Designing a minibinder against a bacterial 2Fe-2S ferredoxin-type protein

The target, a bacterial 2Fe-2S ferredoxin-type iron-sulfur binding domain protein, has this sequence: MKKLITLNINGQEFDLAVSPRDLLVDVIRRKVGLTGTKKGCGQGDCGACTVLMDGRPILSCLTLAVACQGRRIQTIEGLSEGDKLHPIQESFVEHGAVQCGFCTPGMILSAKALLDRNPHPSEEEIKLGIAGNLCRCTGYKKIVESIAGAAEKMAEGEG

The starting design is an 89-residue minibinder: GPKKSLEAQLEFVDILEKDPSEKTAIKLLKAIVKMFDDKYIKKSQIDALLDFVLDFRKDAKIDEKKFRKKMKKELKKLTGDEELISIFN

Predicted structure:
């Protein structure tokens, strides 16, 4: 059975025909064509599928698309503006926190949710904010440094 | 947690596809309250489960206002949590 739904993804509305069983990650990747969201373990263990729903991190591989009606979904594609990287993305590149890139979209979005609510996080608060995201390719020290550096960039931009 | 909530929603799809009746929706409401009382889900997950049941019934010929009123009445029989009951307003 297919249901007609409207999803708001990165500020744009998409009218989609979905099964009531379709996972958000699969709809984003396959029906909308936004492949920056990665489908990792599919079990909630790795966090690679993290997107933001109403500003909070969610596991898109454990979320039904029909349950996201009326919510605002943000993926990694919606973070940059045109050709300009978000300060978080810049900081990850500058600190060498990008290796294979598979964990990076989920990690960056978790960091965005953290920094939006806590602009000056301690190291421990950074570690807690990304505890749901695993990365085997990149050292967590570099990821933590990238998030701290991003916080400084965003604070300077505020003036 | 989120895996348990997803498993419940998938089971609810199977049940509602076989019998989308109001009686079935009331049974699912009771199951949702029990999952909350047993600590399998949190309040933040209840909204999604209830919206799923209501949205699935949209394809049936029902008066949504009358259905919400009845579900609120059934929920009051199951719990005294006023915040939970207000989800149906």
């Amino acid at each position: 059975m297919k249901k007609l739904i409207t999803l708001n993804i990165n500020g744009q509305e998409f009218d989609l025909a979905v099964s009531p069983r379709d996972l958000l990650v699969d709809v984003i990747r396959r029906k909308v064509g936004l492949t920056g969201t990665k489908k990792g373990c599919g079990q909630g263990d790795c966090g690679a599928c993290t997107v933001l729903m109403d500003g909070r991190p969610i596991l898109s591989c454990l979320t039904l698309a029909v349950a996201c009606q009326g919510r605002r979904i943000q993926t990694i594609e919606g973070l940059s503006e045109g050709d300009k990287l978000h300060p978080i993305q810049e900081s990850f590149v500058e600190h060498g926190a990008v290796q294979c890139g598979f964990c990076t979209p989920g990690m960056i979005l978790s960091a965005k949710a953290l920094l939006d609510r806590n602009p000056h996080p301690s190291e421990e608060e950074i570690k807690l904010g990304i505890a749901g995201n695993l990365c085997r390719c990149t050292g967590y020290k570099k990821i933590v440094e990238s998030i701290a550096g991003a916080a400084e960039k965003m604070a300077e931009g505020e003036g | 947690g989120p895996k348990k909530s997803l498993e419940a929603q998938l089971e609810f799809v199977d049940i509602l596809e076989k019998d989308p009746s109001e009686k079935t929706a009331i049974k699912l409401l009771k199951a949702i309250v029990k999952m909350f009382d047993d600590k399998y889900i949190k309040k933040s997950q209840i909204d999604a489960l209830l919206d799923f049941v209501l949205d699935f019934r949209k394809d049936a010929k029902i008066d949504e206002k009358k259905f919400r009123k009845k579900m609120k009445k059934e929920l009051k029989k199951l719990t005294g949590d006023e915040e939970l009951i207000s989800i149906f307003n």

The target site spans strands and loops, mixing hydrophobic residues (Leu23, Met53, Ile58, Leu62, Leu64, Val66) with basic ones (Lys3, Arg21, Arg56, Arg71). Every structure and binding effect described here is a computational prediction, not a measurement. Each variant is made from the running best, initially the starting design, which has no reliable pose on the target.

The first substitution is phenylalanine 52 to alanine, in binder helix 3. In the prediction, this variant seems to bind less strongly than the running best. An aromatic ring is lost, but neither design docks reliably, so contacts cannot explain the result.

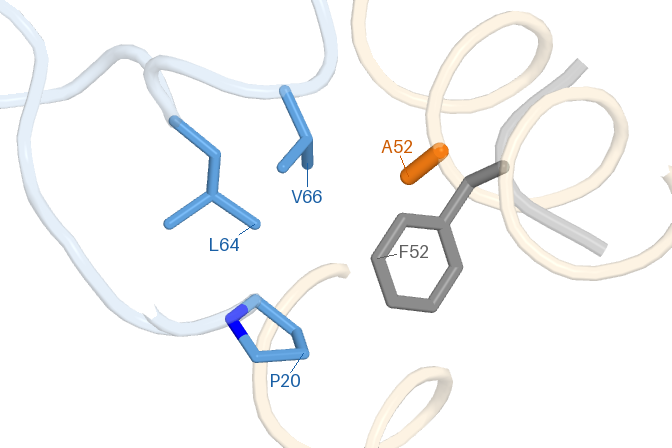
Phenylalanine 52 to alanine, with the old side chain gray, the new one orange, and target Pro20, Leu64 and Val66 blue. Only one of the repeated predictions is pictured each time, with dashes for its possible hydrogen bonds; the text follows the consensus of the predictions, so the two can differ.

With glutamate 17 to arginine installed in helix 1, the design is expected to be an inferior binder. The charge is reversed, but the pose remains too uncertain to identify a partner.

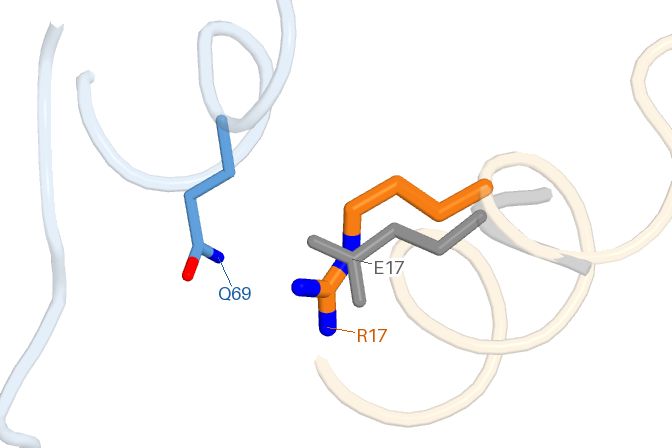
Glutamate 17 to arginine beside target Gln69, with the old binder laid onto the new pose.

The phenylalanine 12 to methionine variant, in helix 1, is predicted to perform worse than the running best. A flexible chain replaces a rigid ring, again without a dependable pose to interpret.

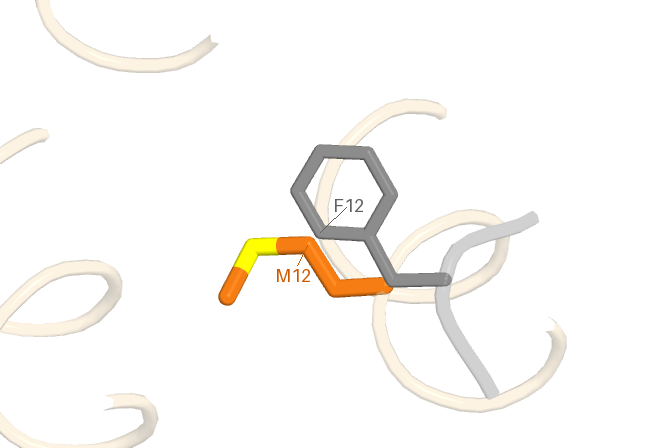
Phenylalanine 12 to methionine, with no target residue close enough to draw.

Applied together, proline 2 to lysine in helix 1 and serine 44 to valine in helix 3 favor predicted binding, and this variant becomes the running best. A well-defined pose appears. Binder Lys2 rests against target Gly44 and hydrogen-bonds to its backbone, while binder Val44 nestles against target Met53, Asp54 and Arg56. Lysine supplies a donor that proline lacks, and valine offers more nonpolar surface than serine. Either or both could account for the gain.

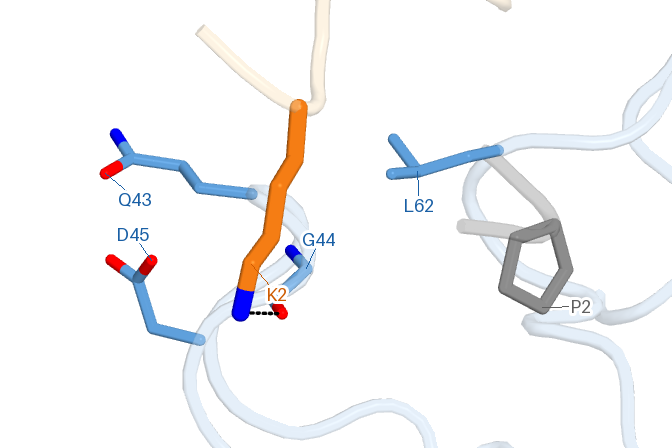
Proline 2 to lysine near target Gln43, Gly44, Asp45 and Leu62, with the old binder laid onto the new pose.

Aspartate 47 to glutamate, in helix 3, is predicted to preserve affinity, and the running best stays. Both acids form a salt bridge with target Arg71, so the extra length alone apparently adds little.

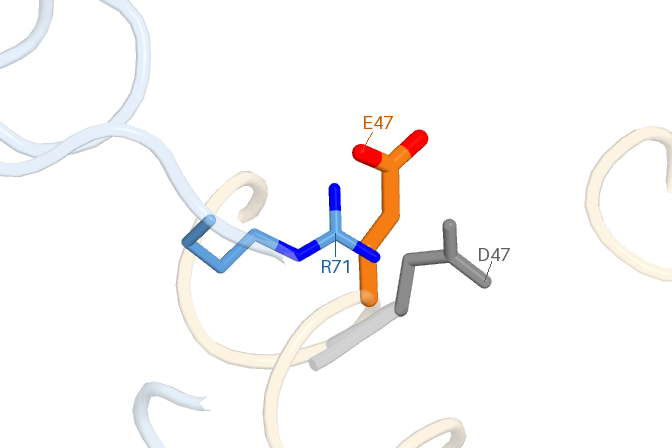
Aspartate 47 to glutamate beside target Arg71.

If serine 5 to alanine in helix 1 is tested, it is expected to come out behind the running best. Binder Ser5 only grazes target Leu62, yet without its hydroxyl the pose becomes uncertain. So slight a contact does not explain the loss.

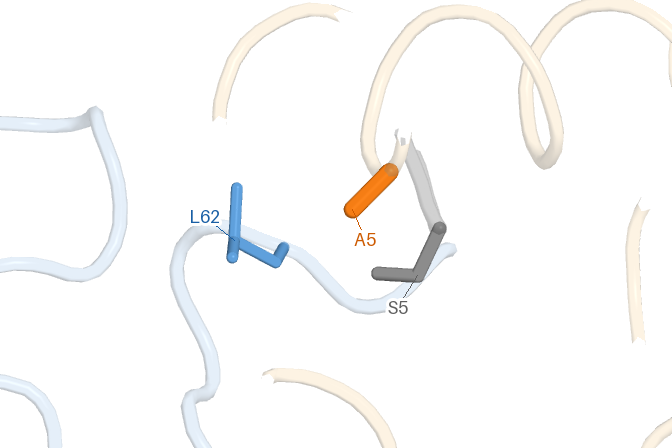
Serine 5 to alanine beside target Leu62.

The lysine 2 to glutamine variant seems, as modelled, to bind less strongly than the running best. Lysine reaches from helix 1 to the backbone of target Gly44, whereas glutamine gives no reliable pose. Since glutamine can also donate hydrogen bonds, lysine's length or charge may be what matters.

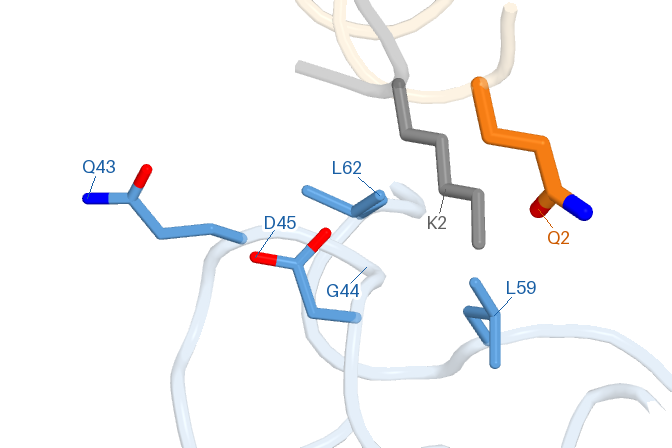
Lysine 2 to glutamine near target Gln43, Gly44, Asp45, Leu59 and Leu62.

With aspartate 14 to proline installed in helix 1, the design is predicted to be a far inferior binder. The salt bridge to target Arg21 is removed, and the pose is no longer defined. Proline also lacks the amide hydrogen a helix needs, so it may distort the binding face.

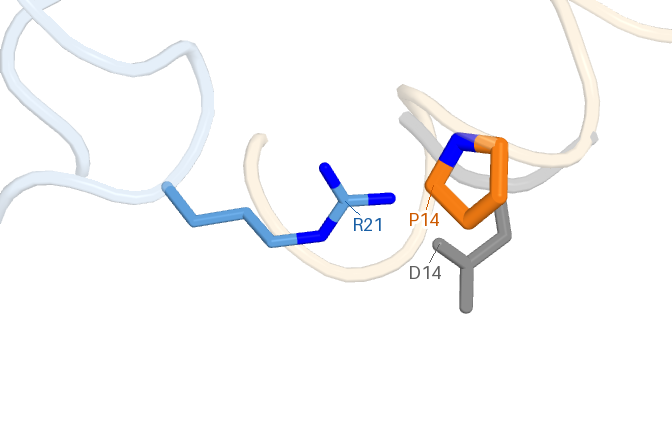
Aspartate 14 to proline beside target Arg21, with the variant laid onto the earlier pose.

The leucine 49 to tyrosine variant, in helix 3, is computed to perform far worse than the running best. Leucine just brushes target Ala67, and with tyrosine the binder finds no convincing placement. There may be no room for a larger, more polar side chain.

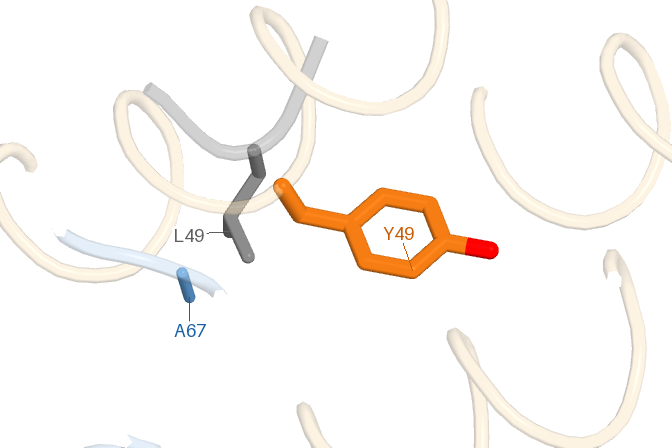
Leucine 49 to tyrosine beside target Ala67, with the variant laid onto the earlier pose.

Applied to the running best, isoleucine 15 to lysine in helix 1 favors predicted binding and is carried forward. Neither residue keeps in touch with the target, so contacts do not explain the gain. An effect on the binder's own helix is possible.

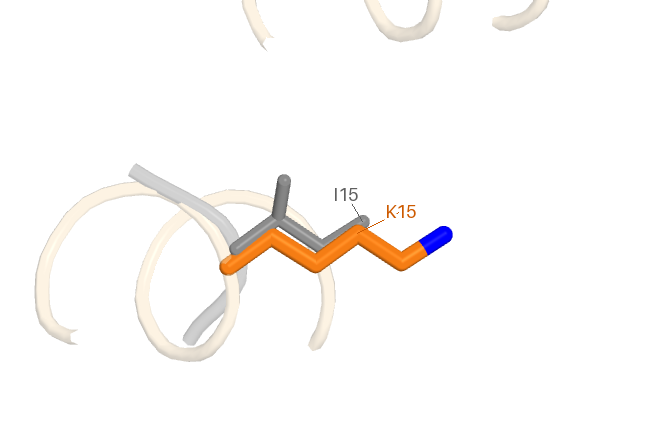
Isoleucine 15 to lysine, with no target residue close enough to draw.

The variant combining lysine 42 to methionine, in a loop, with valine 44 to tryptophan, in helix 3, is predicted to lower affinity greatly. Beforehand, binder Lys42 hydrogen-bonds to the backbone of target Pro57, and binder Val44 fits against target Met53, Asp54 and Arg56. Afterwards the pose is unreliable. Tryptophan may be too bulky, but the two effects cannot be separated.

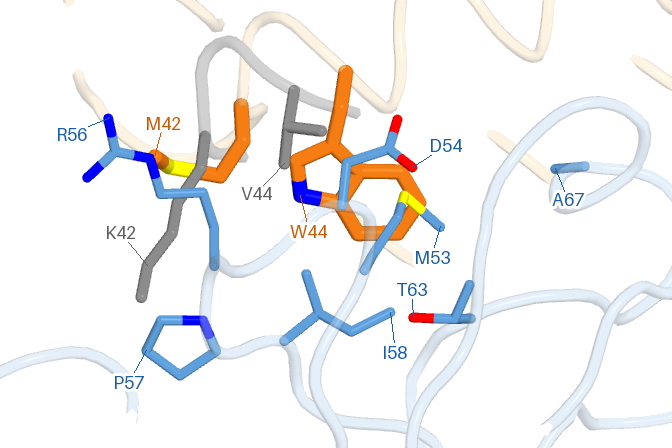
Valine 44 to tryptophan and lysine 42 to methionine, laid onto the earlier pose near target Met53, Asp54, Arg56 and Pro57.

If lysine 42 to proline in the loop is tested with aspartate 47 to glutamate and leucine 54 to valine in helix 3, the variant is expected to come out ahead. All three substitutions enter the running best. Binder Pro42 trades the hydrogen bond to target Pro57 for nonpolar contact with target Ile58. Binder Glu47 keeps the salt bridge to target Arg71 and adds a hydrogen bond through its own backbone, while binder Val54, like the leucine, makes no lasting contact.

Other contacts rearrange too. Binder Gln45 leaves target Ile58 to lie against Thr63, hydrogen-bonding to it and to the Leu62 backbone. Binder Lys2 and Gln9 lose their hydrogen bonds to the target backbone at Gly44 and Leu64, respectively. Glutamate 47 was neutral alone in an earlier design, which suggests that the gain needs one or both of its companions.

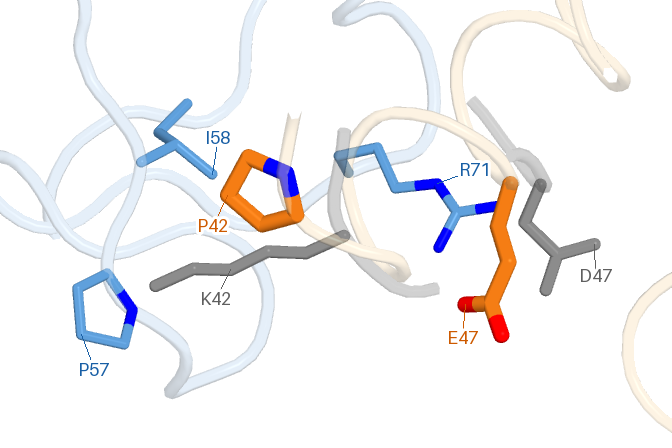
Lysine 42 to proline and aspartate 47 to glutamate, with target Pro57, Ile58 and Arg71.

The lysine 3 to glutamate variant, in binder helix 1, seems by computation to bind less strongly than the running best. Lysine skims target Gly42, Gln43 and Leu62, and glutamate retains only the latter two contacts. Charge reversal may be responsible, but such light contacts leave the cause open.

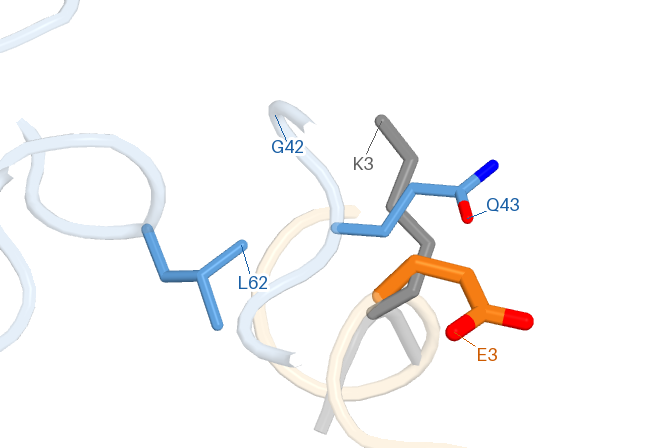
Binder lysine 3 to glutamate near target Gly42, Gln43 and Leu62.

With aspartate 59 to asparagine installed in helix 3, the design is predicted to be an equivalent binder and is not adopted. Neither residue holds a steady target contact in this comparison. Binder Lys2 regains its hydrogen bond to target Gly44 without evident benefit.

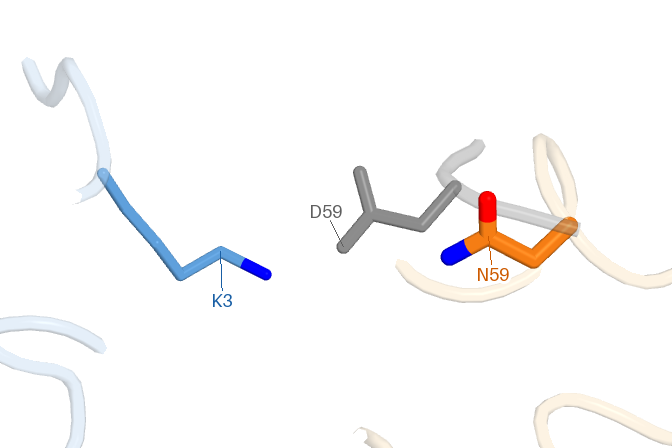
Aspartate 59 to asparagine near target Lys3.

The leucine 6 to isoleucine variant, in helix 1, is predicted to perform worse than the running best. Both isomers sit against target Leu23, Leu62 and Leu64, and binder Lys2 again recovers its hydrogen bond. With the same hydrophobic partners, shape is a likely cause: branching nearer the backbone may suit this patch or the helix less well.

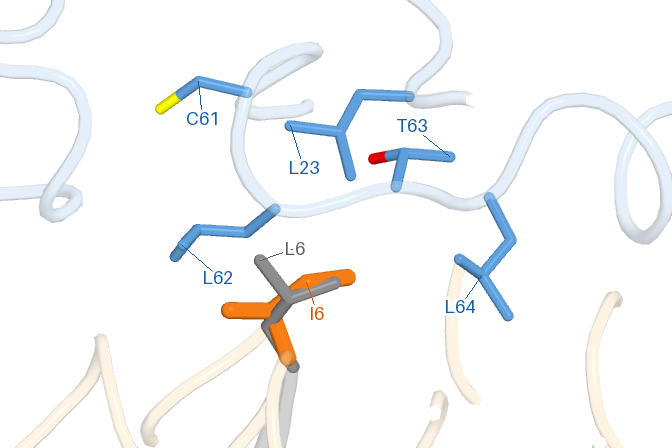
Leucine 6 to isoleucine among target Leu23, Cys61, Leu62, Thr63 and Leu64.

Applied to the running best, aspartate 51 to glutamate in helix 3 favors predicted binding and is kept. Surprisingly, its salt bridge to target Arg71 fades to a glancing contact, and binder Glu47 loses its backbone hydrogen bond to that arginine. These changes do not explain the improvement.

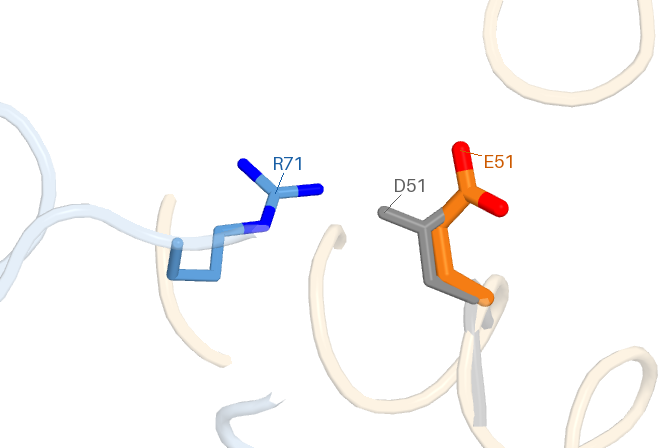
Aspartate 51 to glutamate beside target Arg71.

The variant pairing leucine 6 to valine in helix 1 with phenylalanine 56 to aspartate in helix 3 is predicted to lower affinity sharply. The smaller valine gives up close packing on the leucine patch and only grazes target Gly42, Cys61 and Leu62. Binder Asp56 forms a salt bridge with target Lys3, where the ring previously rested.

The pose also shifts. Binder Glu17 leaves its salt bridge with target Arg21 for contacts with Met1 and Pro20, and binder Met35 meets target Leu62. Binder Lys2 and Val44 lose their packing against target Gly44 and Arg56, respectively. The new contacts apparently cannot replace the old, though neither substitution can be blamed alone.

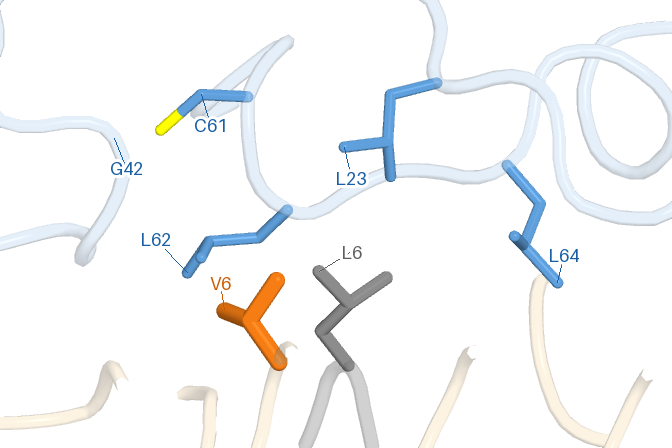
Leucine 6 to valine among target Leu23, Gly42, Cys61, Leu62 and Leu64.

The overall best design carries the new residues Lys2, Lys15, Pro42, Val44, Glu47, Glu51 and Val54. It has a confidently modelled interface and is predicted to bind far better than the start.

Its sequence is: GKKKSLEAQLEFVDKLEKDPSEKTAIKLLKAIVKMFDDKYIPKVQIEALLEFVVDFRKDAKIDEKKFRKKMKKELKKLTGDEELISIFN

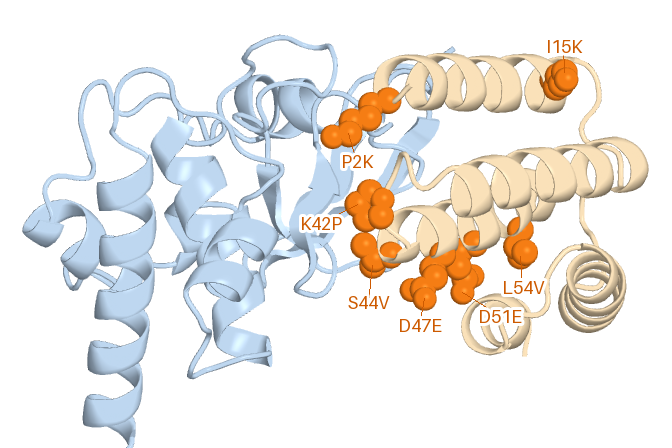
The final complex, with the target pale blue, the binder pale orange, and side chains that differ from the start as orange spheres.

For this target, the predictions favor two binder helices presenting nonpolar side chains bordered by acids. On helix 1, Leu6 covers target Leu23, Leu62 and Leu64, while binder Leu10 and Val13 extend the packing toward target Arg21. Binder Asp14 and Glu17 pair with that arginine, and binder Lys2 lies against target Gly44. On helix 3, compact Val44 and Ala48 meet target Met53, binder Phe52 covers target Val66 and Ala67, and binder Glu47 pairs with target Arg71. In the final model, binder Phe56 and Asp59 both engage target Lys3, although that acid appeared dispensable earlier. Binder Gln9 and Gln45 supply hydrogen bonds to the backbone of target Leu62.

The predictions also favor binder Lys15 and Glu51, for unclear reasons, and Pro42 with Glu47 and Val54 as a set. They disfavor proline at 14, tyrosine at 49, isoleucine at 6, glutamine at 2, glutamate at 3 and alanine at 5, along with the pairs Met42 with Trp44 and Val6 with Asp56.